# A nanobody against a Solidesulfovibrio response regulator

The target was a Solidesulfovibrio response regulator with CheY-like receiver, AAA-type ATPase and DNA-binding domains, of which the sequence used may represent just one. The site combined a largely hydrophobic helical surface with neighboring loops bearing acidic side chains. All structures were modeled, and every effect on binding is a prediction rather than a measurement.

Target sequence: MEHCVNRPKATLCIAERNANIRELLRREFAREGYGVVTAGSGAEVLMRLASPVGVDLLVLDDEIADPDGGSLVPLLTRLYPELAVVLHVYAGADAAGQGLRQVEKGGDFERLKAVVGEVLGAQAQAK

Starting nanobody (VHH) sequence: DVQLQASGGGSVQAGGSLRLSCVASQNIFEIEFAGWYRQVPGSQRERVALIVGGYTLYAGSVEGRFTISRDNAKNSIYLQMNNLKPEDSAVYYCRAQFDGTYWGQGTQVTVSS

Modelled complex:
Amino acid sequence: MEHCVNRPKATLCIAERNANIRELLRREFAREGYGVVTAGSGAEVLMRLASPVGVDLLVLDDEIADPDGGSLVPLLTRLYPELAVVLHVYAGADAAGQGLRQVEKGGDFERLKAVVGEVLGAQAQAK
Amino acid sequence: DVQLQASGGGSVQAGGSLRLSCVASQNIFEIEFAGWYRQVPGSQRERVALIVGGYTLYAGSVEGRFTISRDNAKNSIYLQMNNLKPEDSAVYYCRAQFDGTYWGQGTQVTVSS
């Protein structure tokens, strides 16, 4: 009885270095019915992923780096091999491991939202 | 700016233990993360351990033997090093990430076989 009336359809971590873009993305995905946590750095991503609430999918901007620099993807693959990750990249950036969906940055977020939905949909069918 | 004072290094026989301490000159409650790194002359400084909030991460070569922790009340970051090996010999540096990156002056660890 004390549970919320509305539950988010999934919990996302939105990792984006630019605070204004991060807030825009948060609002876009929240409007779609997702629970959203944000991160402005690779260290903050690690903190969010360790939370007991859990994160179903990470949207990872290519400017979000390992605390020591370089791509965060190798560390994520080692620590969270089952985590769904969608890379939000500028054209030509390719630090992704095999099997990660990439979305090029564009003028709006409709492509990104579509891919997130596709990845979560595929994940739910796989169980 | 933030000053970090590392201590606790020394000489120890293989299989022994040491505890490194890093005391910050300011409150560490708001740090983004902290860590311990080590460097052997002629090599790049390598990450040994990180602590991010309550999450800890270790280099594979030290996992299971080293433990990083922090005590906000003492403005301190610790590295407990157990079952030390000669290859652990290095200068150990603490790091704290605030609005910038800050490093301690280093403390020498020497492990004899």

Residues were numbered sequentially along each chain, not by an antibody scheme. Initially, the binder's CDR1 lay against target Ala43 and Pro67, while CDR2 covered a patch including target Leu46, Met47, Ala50 and Leu79. Binder Tyr37, Arg47 and Arg95 converged on target Asp68. Each mutant carried one swap in the binder and was compared with the parent sequence, meaning the best design up to that point.

## 1. p.Tyr55Ile

The CDR2 swap p.Tyr55Ile was predicted to leave binding about the same. Isoleucine kept the tyrosine's contacts with target Leu46 and Ala50 and added Met47, while binder Phe33 lost touch with target Ala43. Gain and loss may have canceled out, and the swap was not kept.

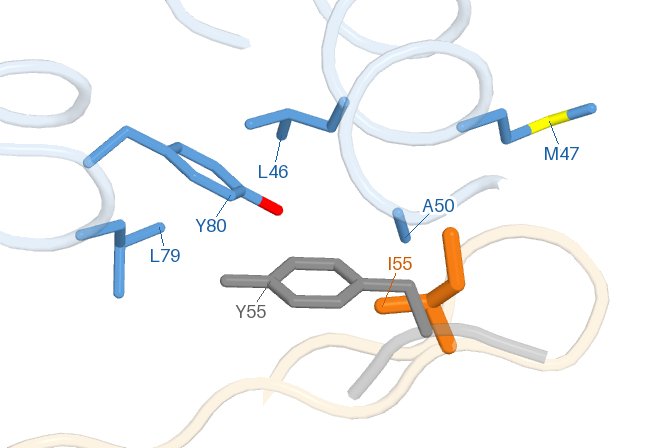
The p.Tyr55Ile swap, with the old side chain in gray, the new one in orange, and target residues including Leu46, Met47 and Ala50 in blue. The close-ups each come from a single predicted structure, whose polar contacts are dashed; the discussion ignores those that don't recur across predictions.

## 2. p.Gln97Tyr

In CDR3, p.Gln97Tyr was predicted to impair binding. The glutamine had made no consistent contact with the target, and the mutant could not be placed reliably, so the contacts offered no explanation.

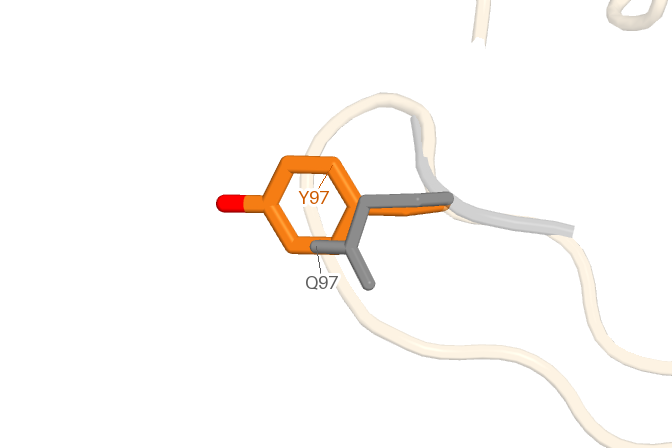
The p.Gln97Tyr swap, with no target residue near enough to be drawn.

## 3. p.Arg95Tyr

The p.Arg95Tyr mutant was predicted to bind far more weakly. Arg95 in CDR3 had formed a salt bridge with target Asp68, and with tyrosine there no dependable complex emerged. A neutral ring was probably a poor substitute for a positive charge beside this acidic loop.

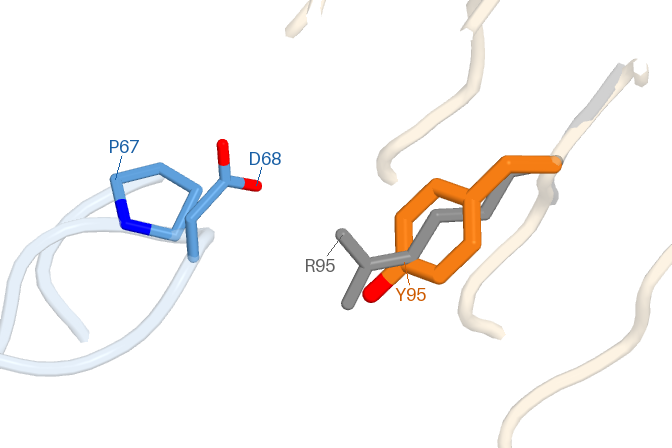
The p.Arg95Tyr swap beside target Pro67 and Asp68.

## 4. p.Leu57Asp

The p.Leu57Asp swap in CDR2 was predicted to improve binding. Leucine had rested against target Leu79, whereas aspartate lay against target Leu75 and Arg78 and formed a salt bridge with the latter. Pairing with this basic residue at the edge of the hydrophobic patch plausibly drove the gain.

The nanobody also shifted. Binder Phe33, Leu50 and Val52 picked up target Leu46, Leu75 and Ala50, respectively, while binder Glu32 and Val52 left target Ala43. This mutant became the parent sequence.

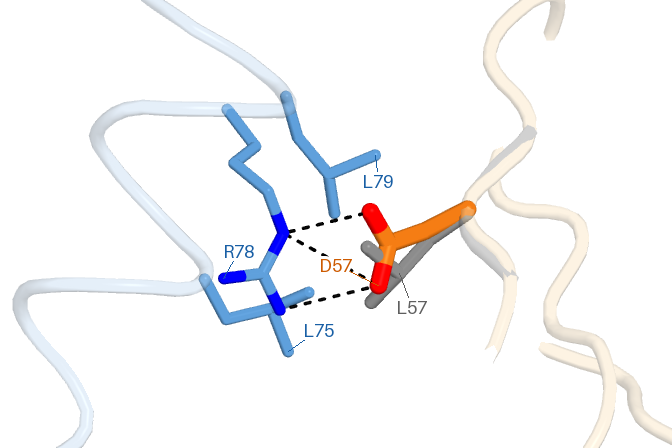
The p.Leu57Asp swap with target Leu75, Arg78 and Leu79.

## 5. p.Tyr55Trp

The p.Tyr55Trp swap was computed to be strongly unfavorable. In the shifted complex, binder Tyr55 had leaned on target Tyr80, but the tryptophan mutant had no convincing binding mode. The larger, rigid indole may have been hard to fit beside the target's ring.

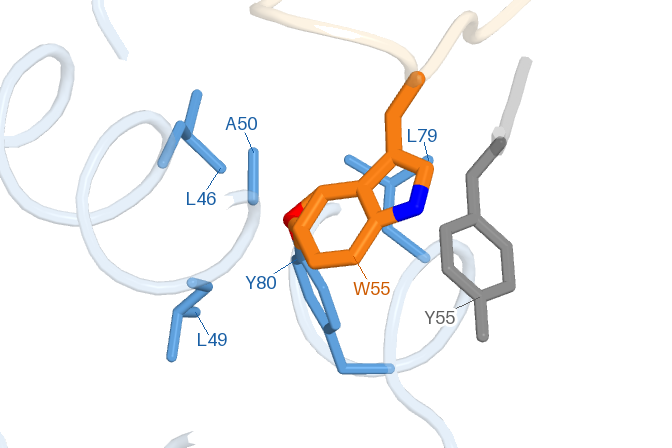
The p.Tyr55Trp swap among target residues including Leu46, Leu79 and Tyr80.

## 6. p.Phe33Trp

With p.Phe33Trp in CDR1, the nanobody was predicted to bind worse. Phenylalanine had contacted target Ala43 and Leu46, while tryptophan sat on target Pro67 and the binder moved. Binder Val52 traded target Ala50 for Ala43, and binder Asp57 lost its packing against target Arg78. In this parent sequence, the larger ring seemed to fit only at the expense of other contacts.

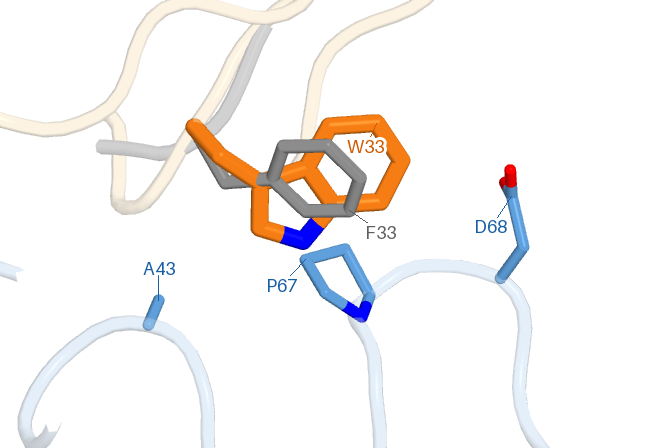
The p.Phe33Trp swap near target Ala43, Pro67 and Asp68.

## 7. p.Gly53Leu

The CDR2 swap p.Gly53Leu was predicted to diminish binding. Glycine had only grazed target Ala50, and with leucine the nanobody's placement became uncertain. Glycine needs little room and allows backbone angles that other residues resist, and either property might have mattered here.

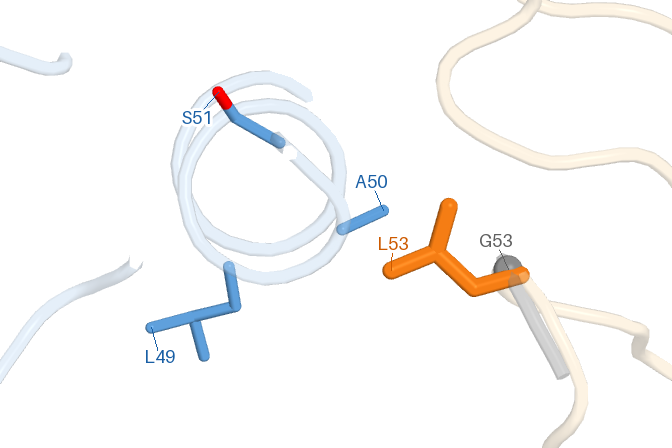
The p.Gly53Leu swap next to target Leu49, Ala50 and Ser51.

## 8. p.Gly53Val

At the same position, the p.Gly53Val mutant was predicted to bind more weakly. Valine, like glycine, merely brushed target Ala50, but the nanobody was displaced. Binder Phe33, Leu50 and Val52 lost their respective contacts with target Leu46, Leu75 and Ala50. The branched side chain apparently disturbed hydrophobic packing while contributing little itself.

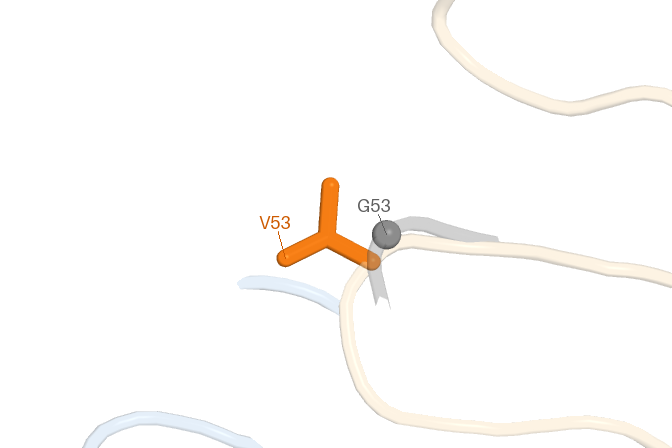
The p.Gly53Val swap, with no target residue close enough to appear.

## 9. p.Leu50Phe

The p.Leu50Phe swap in CDR2 was computed to be unfavorable. Leucine had nestled against target Leu75, and phenylalanine yielded no trustworthy arrangement of the two proteins. Since both side chains are hydrophobic, the result suggested that size or shape mattered at this spot.

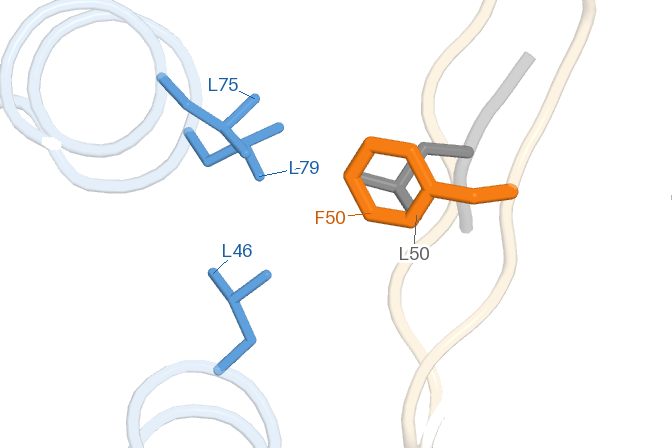
The p.Leu50Phe swap with target Leu46, Leu75 and Leu79.

## 10. p.Arg95Ser

The p.Arg95Ser swap was predicted to impair binding severely. It removed the arginine that had paired with target Asp68, and the complex could no longer be modeled with confidence. A small polar residue had now fared poorly here, as had a large aromatic one, pointing to a need for arginine's charge or reach.

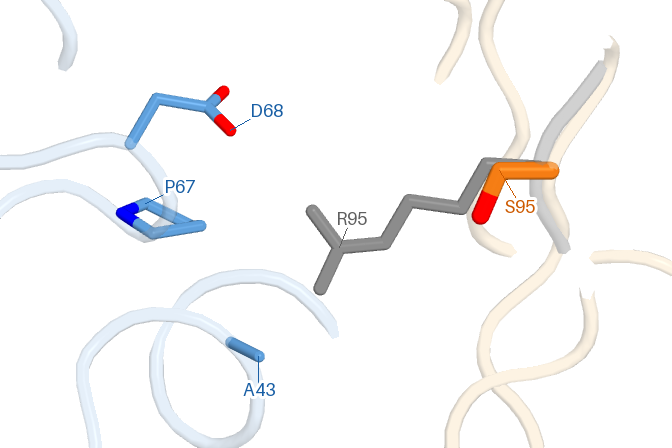
The p.Arg95Ser swap near target Ala43, Pro67 and Asp68.

## 11. p.Gly53Pro

The p.Gly53Pro mutant was predicted to bind worse. Proline made fuller contact with target Ala50 than glycine had, but binder Val52 lost that same partner, and binder Asp57 no longer packed against target Arg78. The new contact seemed only to replace an existing one, perhaps while constraining the loop.

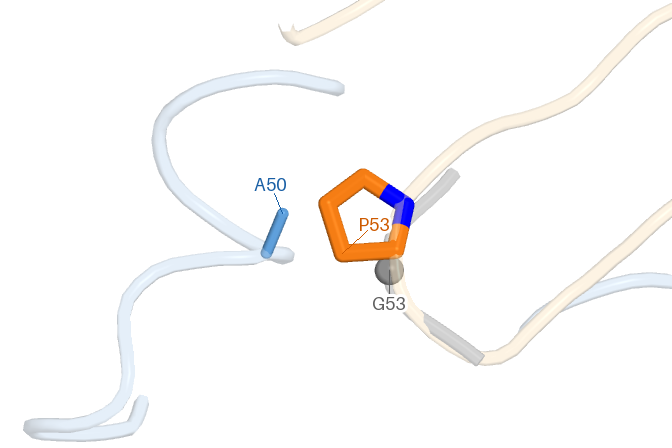
The p.Gly53Pro swap beside target Ala50.

## 12. p.Tyr55Arg

The p.Tyr55Arg swap was predicted to boost binding greatly. Where tyrosine had simply rested on target Tyr80, arginine lay along target Leu79 and Tyr80, hydrogen-bonded to the Leu79 backbone and formed a salt bridge with target Glu82. Binder Phe33 also gained contact with target Met47.

Arginine's flexible stem and hydrogen-donating tip probably suited the end of this target helix, since backbone carbonyls at helix ends often lack partners. This mutant alone could not separate the value of the hydrogen bond from that of the charge. The swap joined p.Leu57Asp in the parent sequence.

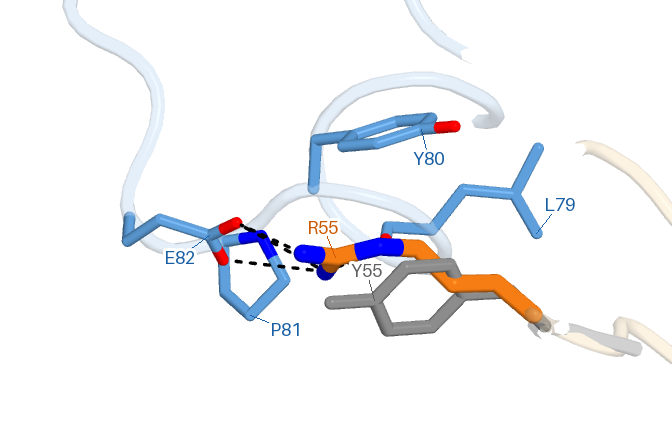
The p.Tyr55Arg swap with target Leu79, Tyr80, Pro81 and Glu82.

## 13. p.Gly53Leu

In the new parent sequence, p.Gly53Leu was predicted to diminish binding sharply. Leucine settled against target Ala50, which glycine had scarcely reached. However, binder Val52 lost target Leu46 and Leu79, and binder Phe33 lost target Met47. As with valine and proline, a side chain here appeared to cost more in surrounding contacts than it supplied.

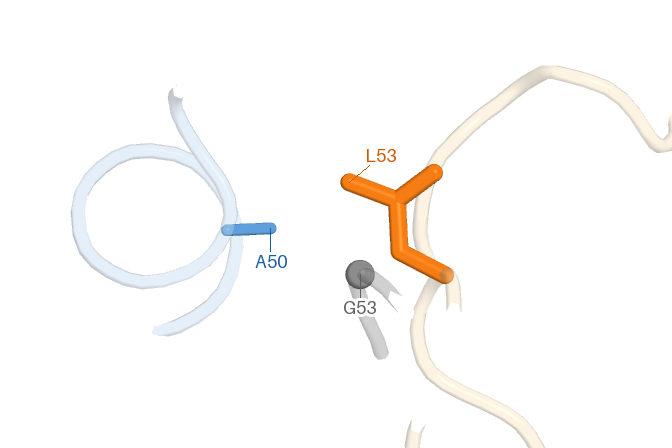
The p.Gly53Leu swap alongside target Ala50.

## 14. p.Phe33Asp

The p.Phe33Asp mutant was predicted to bind far worse. By this stage the phenylalanine covered target Ala43, Leu46, Met47 and Pro67, whereas the aspartate mutant found no well-defined position on the target. A short, charged side chain would likely cover this nonpolar patch poorly and be costly to bury.

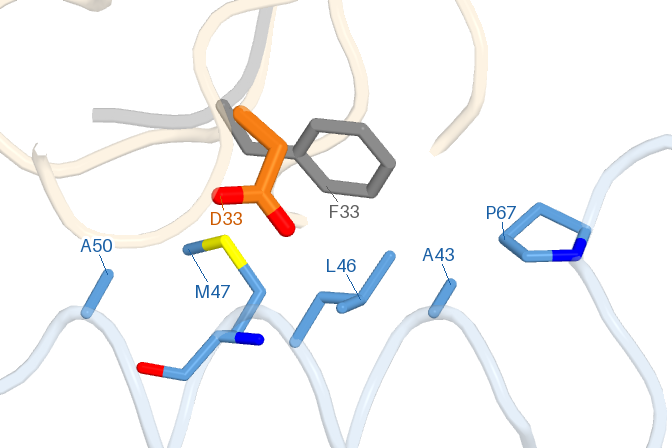
The p.Phe33Asp swap among target residues including Ala43, Leu46, Met47 and Pro67.

## 15. p.Leu50Arg

The p.Leu50Arg swap was computed to be highly unfavorable. It replaced the leucine touching target Leu75 and left the bound geometry unresolved. Although target Asp66 and Asp68 lay nearby, the results for arginine and phenylalanine together suggested a space suited to a compact aliphatic side chain.

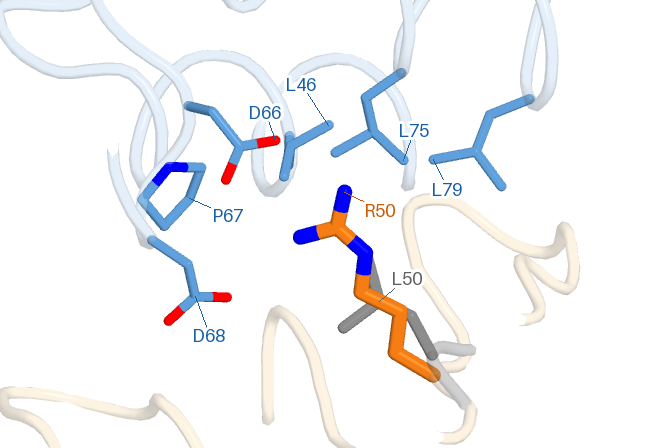
The p.Leu50Arg swap with target residues including Asp66, Asp68 and Leu75.

## 16. p.Phe33Leu

The p.Phe33Leu swap was computed to be roughly neutral. Leucine retained target Ala43, Leu46 and Met47 but not Pro67, suggesting that hydrophobic coverage of the helix mattered more than aromaticity. The salt bridge between binder Arg95 and target Asp68 also disappeared, so that bridge alone may not explain the cost of replacing Arg95. The parent sequence kept phenylalanine.

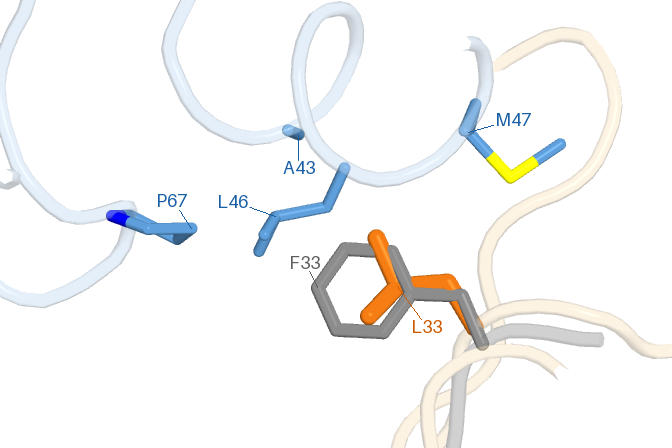
The p.Phe33Leu swap facing target Ala43, Leu46, Met47 and Pro67.

## 17. p.Phe33Trp

With p.Phe33Trp made in the parent sequence carrying Arg55, the nanobody was predicted to bind more tightly. Tryptophan preserved the phenylalanine's contacts with target Ala43, Leu46, Met47 and Pro67 and added a hydrogen bond to the Ala43 backbone. The indole NH, a donor that phenylalanine lacks, plausibly accounted for the gain.

The same swap had been computed to be unfavorable in mutant 6, which differed only in having Tyr55. Binder Arg55 may have held the nanobody in a position that accommodated the larger ring. This time the swap was carried forward.

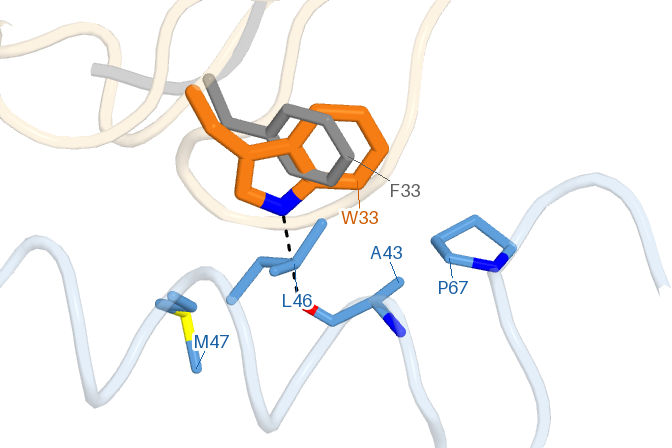
The p.Phe33Trp swap with target Ala43, Leu46, Met47 and Pro67.

## 18. p.Arg55Asn

The p.Arg55Asn mutant was predicted to bind about as well as the parent sequence. Asparagine reproduced arginine's hydrogen bond to the backbone of target Leu79 and its packing against target Leu79 and Tyr80. The salt bridge to target Glu82 was already absent from this parent's model, so the shared contacts probably mattered more than positive charge. Arginine was retained.

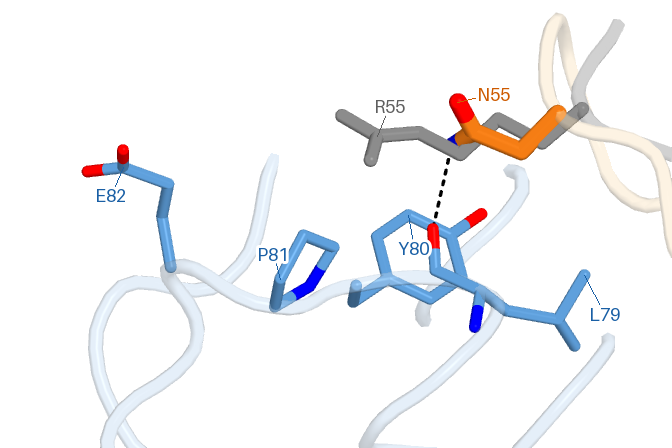
The p.Arg55Asn swap near target Leu79, Tyr80, Pro81 and Glu82.

## The resulting design

The best design overall was mutant 17, carrying p.Phe33Trp/p.Tyr55Arg/p.Leu57Asp. It was predicted to bind far better than the starting nanobody, and its interface was modeled with confidence.

Final sequence: DVQLQASGGGSVQAGGSLRLSCVASQNIFEIEWAGWYRQVPGSQRERVALIVGGRTDYAGSVEGRFTISRDNAKNSIYLQMNNLKPEDSAVYYCRAQFDGTYWGQGTQVTVSS

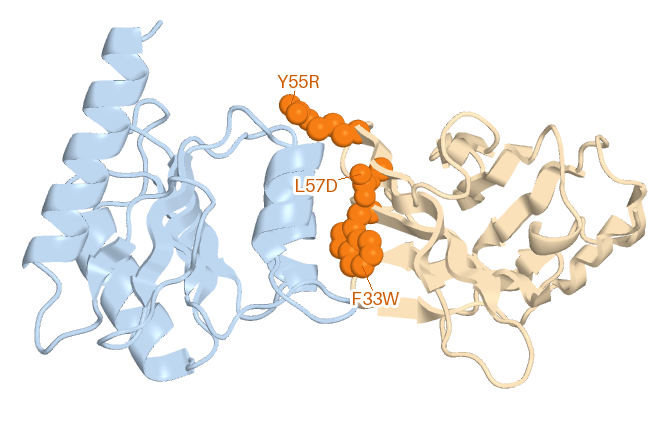
The whole final complex, with the target in pale blue, the binder in pale orange, and the side chains of p.Phe33Trp/p.Tyr55Arg/p.Leu57Asp as orange spheres.

## What this target wanted from a binder

The predictions favored hydrophobic coverage of the target's helices, supplemented by well-placed polar bonds. Binder position 33 needed a sizable nonpolar side chain over target Ala43, Leu46 and Met47. Leucine and phenylalanine served similarly, and tryptophan did better only once Arg55 was present. Binder Leu50 suited target Leu75, while binder Val52, which was never varied, contacted target Leu46, Ala50, Leu79 and Tyr80.

Around that core, the models favored aspartate at binder position 57, opposite target Arg78, and arginine or asparagine at position 55 to hydrogen-bond to the backbone of target Leu79. They also favored keeping binder Arg95 near target Asp68. The binder's framework engaged the same acidic loop, Tyr37 through a hydrogen bond and Arg47 through salt bridges, although Arg47 also sat near the like charge of target Arg78. Neither framework residue was tested.

The predictions argued against replacing binder Gly53 or Arg95, and against aspartate at position 33, phenylalanine or arginine at 50, tryptophan at 55 and tyrosine at 97. Added bulk was usually computed to be unfavorable, and it paid off only where it brought a new polar bond while preserving the surrounding contacts.